Nanobody replacements against a Flavobacteriales DUF6438 protein

A lysine on one strand of the target made this site distinctive: in the starting model, it was salt-bridged to aspartates from both CDR1 and CDR3 of the binder. The target was a DUF6438 domain-containing protein from a Flavobacteriales bacterium, and the binder was a nanobody of 113 residues. All structures and effects on binding described here came from computer prediction, and none was measured at the bench.

Target sequence: MKKFLPLMVVVALAAISCKSTKETATANSNSATENVVLAELQMLATINRTACYGQCPMYKATFFDNGEVEYIGRRFVENIGTYKALISSEEVLKIKEKVKEYDYFSLDTLYPTPIADFPSCITEVNLNGVYKKVIDRRSPPDNLKYFEKFLDSMLENRAWEKVSDNTNYYKKTQ

Starting nanobody: DVQLVESGGGLVQPGGSLRLSCAASESISRYDIMAWYRQGPGEQRELVAVIDDDDSTYYADSVKGRFTISRDNAKNMVYLLMSNLRPEDTAVYYCNRDFEPPWGQGTQVTVSS

Predicted complex (target, then binder):
């Protein structure tokens, strides 16, 4: 049985990243300005579908609080490379509502399988300063499955703009 | 670009013990799930052991009770303590993060008299 850790540790990472700027003369509202910028640029959710033994779609999509979406398609998908699109502020709010509706923060962090080459669906959420990552390998609860399908549905019928040929999404920015 | 470098393999007799180490080139996050896989000659890669974010562990049935996974996030290290080794444990052993690439070169374990 996985224990649920207090999410206050994740909040500290976001707050720490706000600290290190040289603001000059007009710094009287620096923390308020930094919070606004971080909220607009902060990752809200990601979905990352990984390799399997066969021909599984491999991609990572990142939804930002400001409505930007980054999609990196690696294999067995229509769009190979790095793409961007926009979603509406209403759609951003809907993602936040679905995190609550599906009770994402109560999930286990891993739904395992003994099968080595089974694909993973990895999701991440930042909401209200709280971070969680869930790795779905096999037999997720229905609420996780529905959340994953919801995030995938948010990628459909978008005006994707290709940014580059880069397919690497294993970067370390967190 | 996380690099995972495995070490500690070698030749041992049946019943012997080895401790494998995995060094990560970047910090292992508290939220990372770490694993050991192995691949024997002509075999598919097999998941051997998993340690999740709360240090809960899972093992393949073939190694349960003989192998112990652990980690030290402050040192960016993951370990596999293997005891009571058998010839069937002969394989290249790989460390892994979050069940996805990249893969290191692995470390060879050979159990033979």
């Amino acid at each position: 049985m996985k224990k649920f850790l207090p999410l206050m540790v994740v909040v500290a990472l976001a707050a720490i990243s706000c600290k290190s700027t040289k603001e000059t003369a007009t710094a009287n509202s620096n923390s308020a300005t930094e919070n606004v910028v971080l909220a607009e640029l902060q990752m809200l959710a990601t979905i990352n579908r990984t390799a399997c033994y066969g021909q599984c779609p491999m991609y990572k999509a990142t939804f930002f609080d400001n409505g930007e979406v980054e999609y990196i398609g690696r294999r067995f998908v229509e769009n190979i490379g790095t793409y961007k699109a926009l979603i509406s502020s209403e759609e951003v709010l809907k993602i936040k509502e679905k995190v609550k509706e599906y009770d994402y923060f109560s999930l286990d962090t891993l739904y395992p399988t003994p099968i080595a080459d089974f694909p993973s669906c990895i999701t991440e959420v930042n909401l209200n300063g709280v971070y969680k990552k869930v790795i779905d390998r096999r037999s997720p609860p229905d609420n996780l499955k529905y959340f994953e399908k919801f995030l995938d549905s948010m990628l459909e019928n978008r005006a994707w703009e290709k940014v580059s040929d880069n397919t690497n999404y294993y970067k370390k920015t967190q | 670009d996380v690099q995972l470098v495995e070490s500690g393999g070698g030749l041992v007799q049946p019943g012997g013990s080895l401790r494998l180490s995995c060094a990560a080139s970047e910090s292992i996050s508290r939220y990372d799930i770490m694993a050991w896989y192995r691949q024997g000659p002509g075999e598919q890669r097999e998941l051997v052991a998993v340690i999740d974010d709360d240090d809960s562990t899972y093992y393949a049935d073939s190694v349960k009770g003989r192998f112990t996974i652990s980690r030290d996030n402050a040192k960016n290290m993951v370990y596999l303590l293997m005891s009571n080794l058998r010839p069937e444990d002969t394989a290249v052993y790989y460390c892994n993060r979050d069940f996805e690439p990249p893969w290191g070169q692995g470390t060879q374990v050979t159990v033979s008299s």

Residues were numbered sequentially along each chain, without an antibody numbering scheme. The lysine was target Lys133, and its partners were binder Asp32 and Asp98. Nearby, the binder's CDR loops covered target Leu110, Tyr131, Ile135 and Tyr170, while framework residues Tyr37 and Leu47 rested on target Ala116. A script chose each replacement and made it in the template, meaning the best design up to that point.

Mutant 1. Glu100→Tyr replaced a CDR3 residue that hydrogen-bonded to target Asn48 and lay against target Tyr170. The predicted affinity conferred by this replacement trailed far behind that of the template. The mutant could not be placed on the target with confidence, so its contacts were unknown. A rigid aromatic ring may have been a poor substitute for a flexible side chain with a charged, hydrogen-bonding tip.

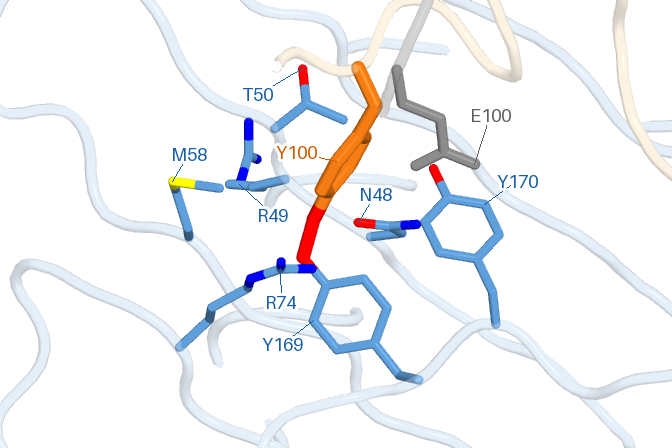
Glu100→Tyr near target Asn48, Thr50 and Tyr170, with the old side chain in gray, the new one in orange and the target's residues in blue. Throughout, dashed lines are the polar contacts of just the one model drawn; the description keeps to bonds found in a majority of the models.

Mutant 2. Asp52→Gln altered a CDR2 residue that only grazed target Leu110. The mutant showed reduced binding in the prediction. Gln52 packed against Leu110 and binder Ile33 reached target Thr109, but the nanobody shifted and its Leu47 came away from target Ala116. The longer side chain probably made room for itself by moving the whole binder, so a local gain carried a cost elsewhere.

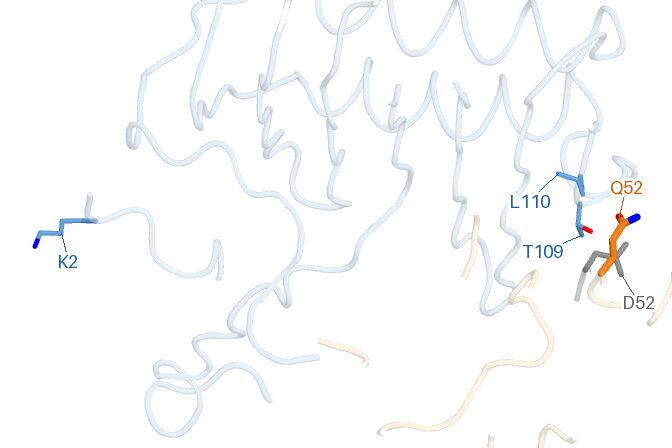
Asp52→Gln beside target Thr109 and Leu110.

Mutant 3. Tyr31→Asp removed a CDR1 ring that lay against target Tyr131. With this replacement on the binder, computed affinity fell steeply relative to the template. No reliable binding arrangement emerged. Aspartate is short and charged, and it presumably could not supply the broad surface that one aromatic ring offers another.

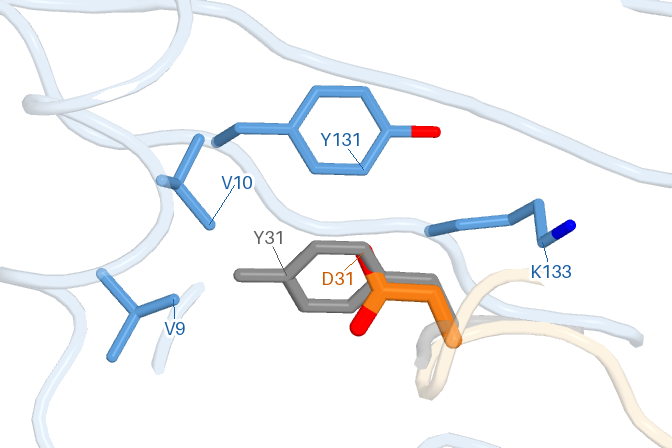
Tyr31→Asp, laid onto the earlier design's pose, with target Tyr131 and Lys133.

Mutant 4. Phe99→Leu changed the CDR3 residue that packed against target Leu110, Ile135 and Arg137. Going by the prediction, this binder might well have held the target far less avidly. Its position on the target was left uncertain. Leucine is hydrophobic too, but it is smaller and branched, which suggested that the patch depended on the reach or flat shape of the ring.

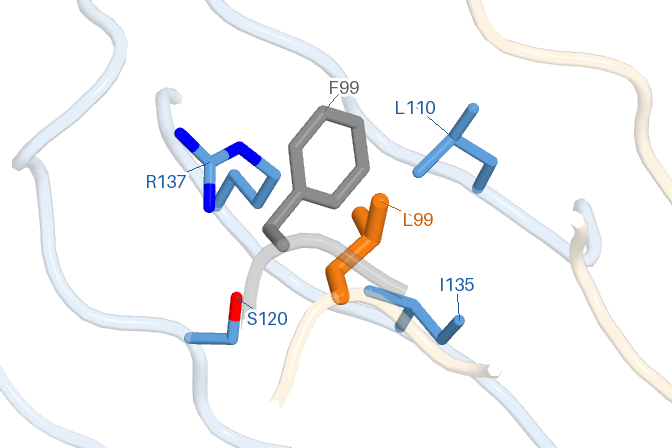
Phe99→Leu among target Leu110, Ile135 and Arg137.

Mutant 5. Tyr31→Arg put a long, positively charged side chain in place of the ring resting on target Tyr131. The model classed the mutant as strongly affinity-lowering. It yielded no trustworthy pose. Arginine can stack on aromatic rings, but it also would have brought positive charge near target Lys133. Since aspartate had fared badly as well, loss of the ring was the simpler explanation.

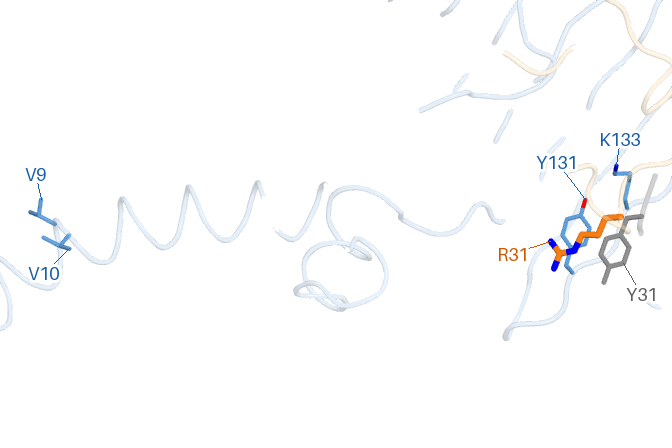
Tyr31→Arg near target Tyr131 and Lys133.

Mutant 6. Tyr31→Phe took only the hydroxyl from the ring that contacted target Tyr131. The affinity computed for this replacement fell short of the template's. Phe31 still packed against Tyr131, and the setback was milder than with either charged residue, consistent with the ring doing much of the work. The hydroxyl seemed to matter too, although the contacts did not reveal why.

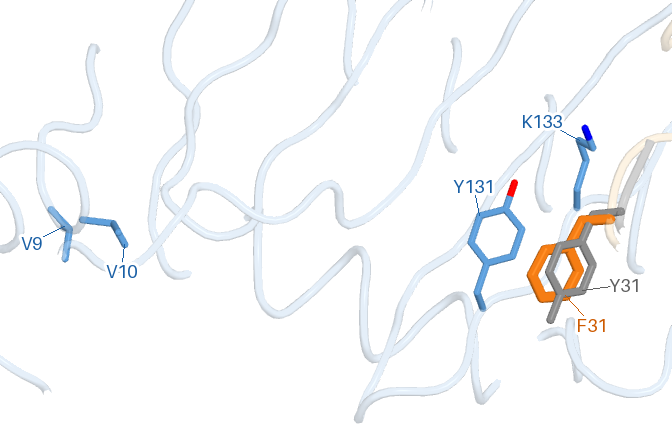
Tyr31→Phe with target Tyr131 and Lys133.

Mutant 7. Asp98→Asn neutralized a CDR3 residue that formed a salt bridge with target Lys133 and packed against target Ile135. The mutant showed greatly reduced binding in the model. No dependable complex was obtained. Asparagine is almost the same size and shape as aspartate, so the result pointed to the negative charge facing the lysine as the important feature.

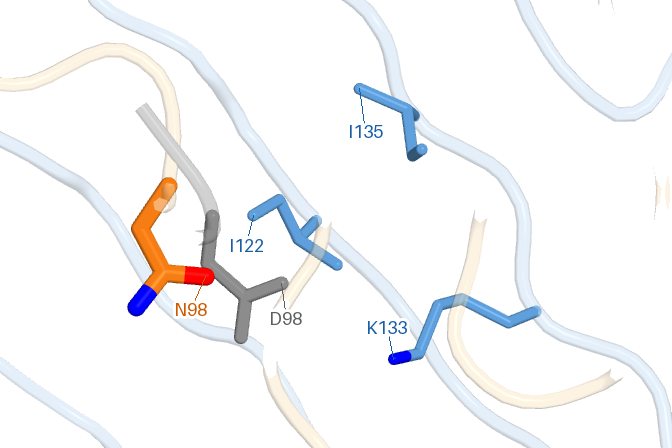
Asp98→Asn near target Ile122, Lys133 and Ile135.

Mutant 8. Glu100→Val returned to the CDR3 residue that touched target Asn48 and Tyr170. Predicted affinity decreased relative to the template, though less severely than with tyrosine. The pose was again too uncertain to interpret. With both a large and a small uncharged substitute doing worse, the position appeared to favor glutamate's combination of length, flexibility and charge.

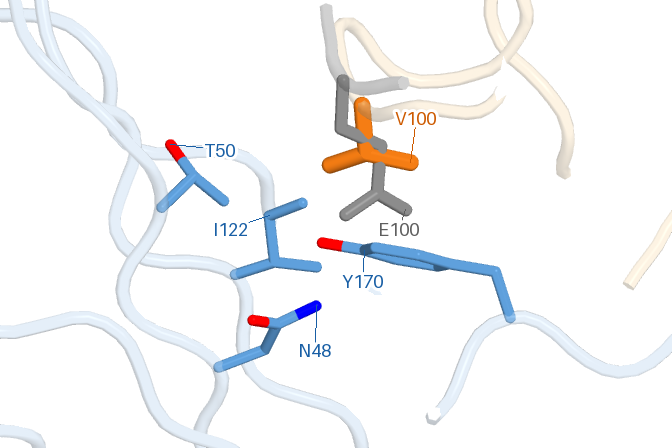
Glu100→Val near target Asn48, Thr50 and Tyr170.

Mutant 9. Ile33→Ala trimmed a CDR1 side chain that packed against target Leu110 and Ile135. With this replacement, the binder was expected to grip the target more avidly, and the mutant became the template. Ala33 barely reached Ile135, while binder Asp52 settled against Leu110. Binder Asp98 lost its packing on Ile135, and Glu100 lost its hydrogen bond to target Asn48. These contacts did not readily explain the gain. One possibility was that isoleucine had crowded a patch that binder Phe99 also occupied.

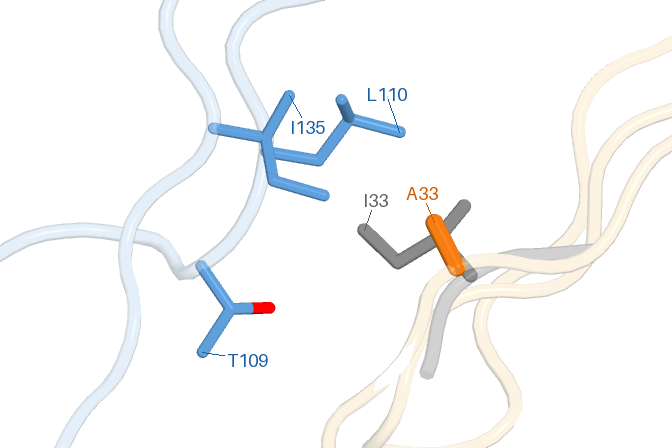
Ile33→Ala with target Thr109, Leu110 and Ile135.

Mutant 10. Asp54→Asn, made in the template carrying Ala33, changed a CDR2 residue with no stable contact to the target. The prediction marked it as affinity-enhancing, and it was carried forward. Asn54 only brushed target Thr109, and the hydrogen bond from binder Glu100 to target Asn48 returned. Position 54 lay in a run of aspartates from 52 to 55, so removing one charge may have eased repulsion within the loop or lowered the cost of bringing it against the target.

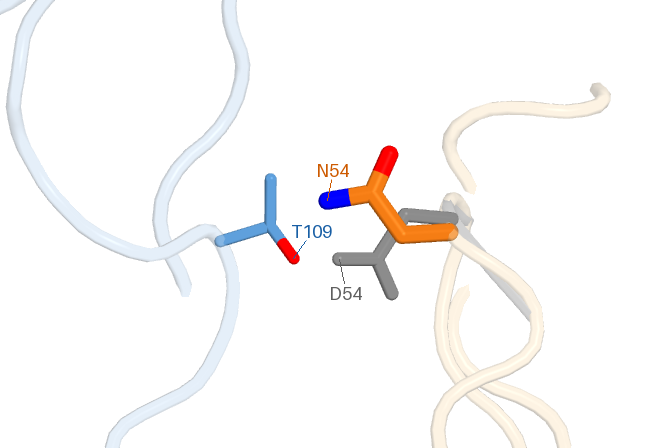
Asp54→Asn near target Thr109.

Mutant 11. Asp53→Tyr enlarged a CDR2 residue that hydrogen-bonded to target Thr109 and packed against it. The modelled affinity of this mutant was below that of the template. Tyr53 spread over target Thr109, Tyr131, Lys132 and Lys133 and hydrogen-bonded to the backbone of Lys133. Binder Tyr31, Arg45 and Leu47 also found new contacts. However, binder Asp32 lost its salt bridge to Lys133, Asp52 left target Leu110, and Leu47 left target Ala116. The ring had apparently intruded on the lysine's surroundings, and the new contacts did not make up for those displaced.

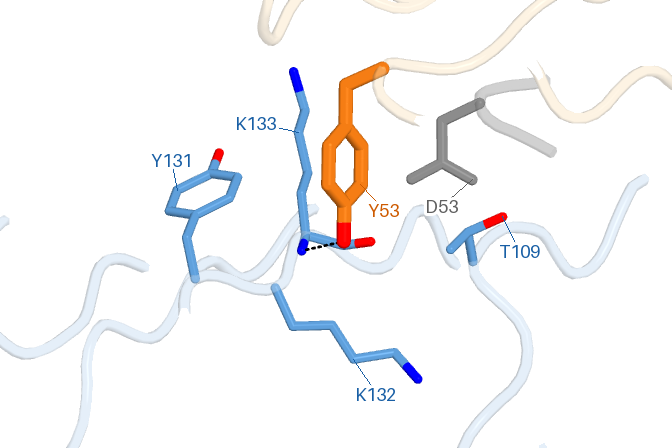
Asp53→Tyr with target Thr109, Tyr131, Lys132 and Lys133.

Mutant 12. Asp53→Ser put a small, neutral residue at the same position, where aspartate had been bonded to and packed against target Thr109. The mutant showed improved binding in the prediction and became the template, now carrying Ala33, Ser53 and Asn54. Ser53 kept the hydrogen bond to Thr109 without the packing. A hydroxyl could probably satisfy this neutral partner without the cost of partly burying a charge, and without the bulk of tyrosine.

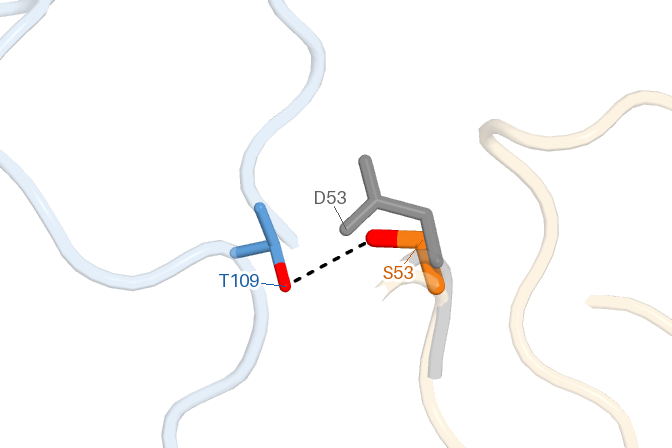
Asp53→Ser beside target Thr109.

Mutant 13. Glu26→Val changed a CDR1 residue that made only glancing contact with target Thr173. Computed affinity roughly matched that of the template, and the replacement was not kept. Val26 packed against Thr173, and binder Leu47 gained contact with target Pro114. Thr173 lay next to the end of the target chain, where a little extra packing may have been worth little.

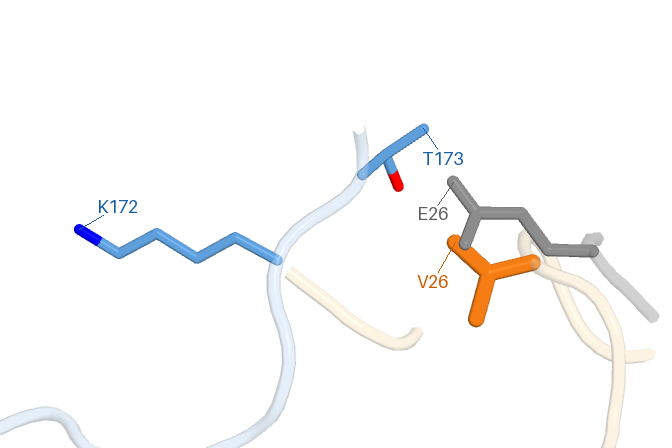
Glu26→Val near target Lys172 and Thr173.

Mutant 14. Phe99→Met put a flexible chain in place of the CDR3 ring that lay on target Leu110, Ile135 and Arg137. This binder was predicted to hold the target far less avidly than the template did. Met99 touched the same residues, but the interface changed around it. Binder Arg45 took over from Leu47 on target Ala116, Leu47 engaged target Pro114, and Ser53 lost its hydrogen bond to target Thr109. Reaching the same neighbors was evidently not enough, and the rigid ring may have helped set the position of the whole nanobody.

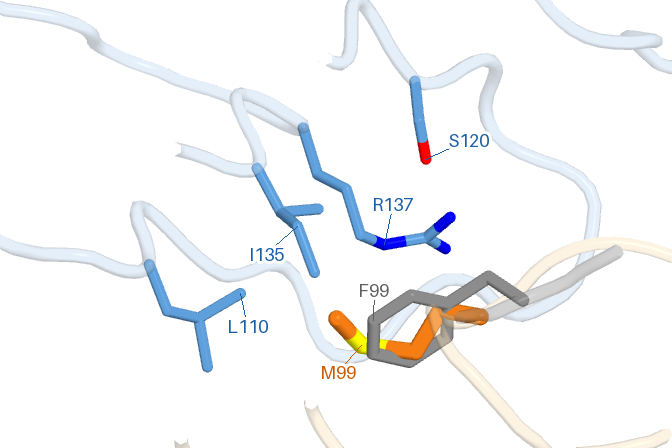
Phe99→Met among target Leu110, Ile135 and Arg137.

Mutant 15. Asn54→Ser exchanged the CDR2 residue that brushed target Thr109 for a smaller polar one. The model rated the mutant as essentially affinity-preserving, and the template kept Asn54. Ser54 made similarly faint contact with Thr109. This supported the idea that the earlier gain at this position had come from losing aspartate's charge, with little owed to asparagine itself.

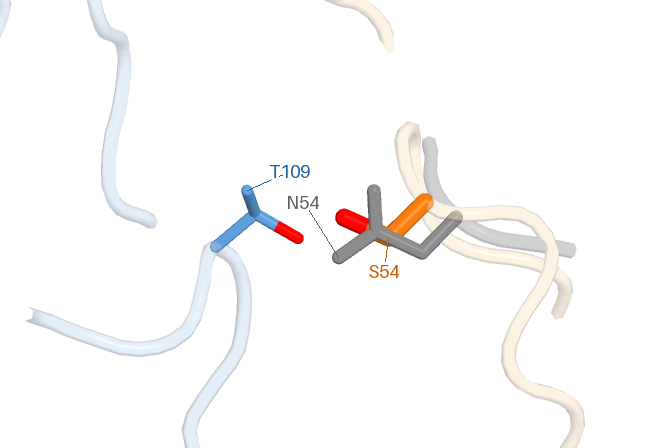
Asn54→Ser near target Thr109.

Mutant 16. Asp98→Val placed a hydrophobic side chain where CDR3 had paired with target Lys133 and packed against target Ile135. The expected affinity lay far below that of the template. The model could not settle on a convincing pose. Valine might have suited the isoleucine, but like asparagine it offered the lysine no countercharge, the likely reason for both results.

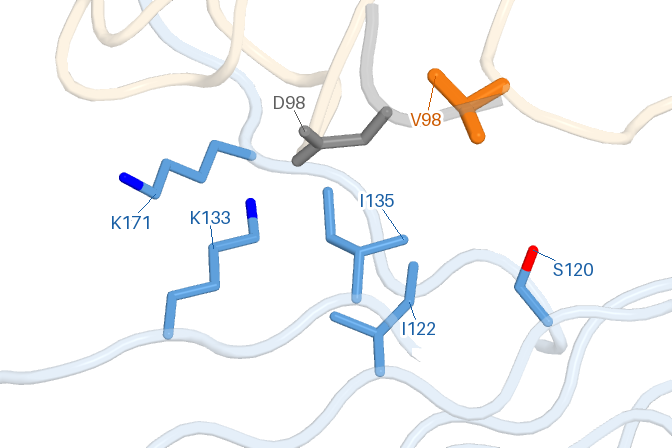
Asp98→Val near target Ile122, Lys133 and Ile135.

Mutant 17. Phe99→Leu was tried again, now in the template with Ala33, Ser53 and Asn54, where the ring still touched target Leu110, Ile135 and Arg137. The mutant showed sharply reduced binding in the prediction. This time its contacts could be read: Leu99 kept Ile135 and Arg137 but no longer reached Leu110. Binder Val50 packed on Leu110, Asp52 hydrogen-bonded to target Thr109, and Asp98 packed on target Lys133, while Glu100 and Pro101 both came off target Tyr170. As with methionine, losing the ring seemed to unsettle contacts beyond its own patch.

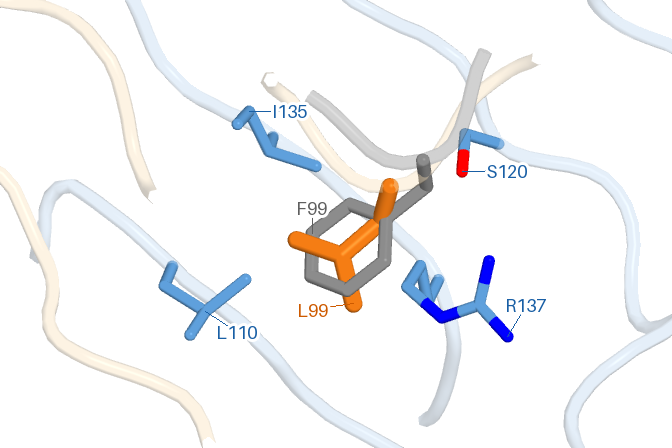
Phe99→Leu in the later template, among target Leu110, Ile135 and Arg137.

The best design overall was mutant 12, which combined Ile33→Ala, Asp53→Ser and Asp54→Asn. It was predicted to bind far better than the starting nanobody, and its interface was modelled with confidence.

Final nanobody: DVQLVESGGGLVQPGGSLRLSCAASESISRYDAMAWYRQGPGEQRELVAVIDSNDSTYYADSVKGRFTISRDNAKNMVYLLMSNLRPEDTAVYYCNRDFEPPWGQGTQVTVSS

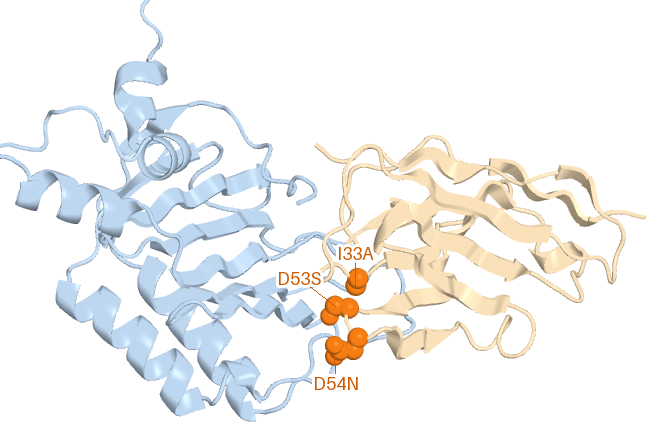
The whole final complex, with the target in pale blue, the binder in pale orange and the side chains that differ from the start as orange spheres.

The predictions favored a binder anchored by CDR3 and by Tyr31 of CDR1. Binder position 98 needed a negative charge for target Lys133, and position 99 needed phenylalanine's ring across target Leu110, Ile135 and Arg137. Glutamate was preferred at position 100, where it hydrogen-bonded to target Asn48 and packed on Thr50 and Tyr170. Position 31 did best with tyrosine, hydroxyl included, against target Tyr131.

Other binder residues supported the final interface, although none of them was replaced to test its role. Asp32 shared target Lys133, Pro101 lay on target Tyr170, Tyr58 packed on target Leu110 and Pro112, and Arg97 hydrogen-bonded to target Thr173. Tyr37 and Leu47 rested on target Ala116.

Around target Thr109 and Leu110, the predictions favored small side chains and less charge: alanine at binder position 33, serine at 53, and a neutral polar residue at 54, with aspartate preferred to glutamine at 52. They argued against neutralizing Asp98, giving up the rings at 31 and 99, or adding bulk at 52 and 53, where new contacts came at the expense of existing ones.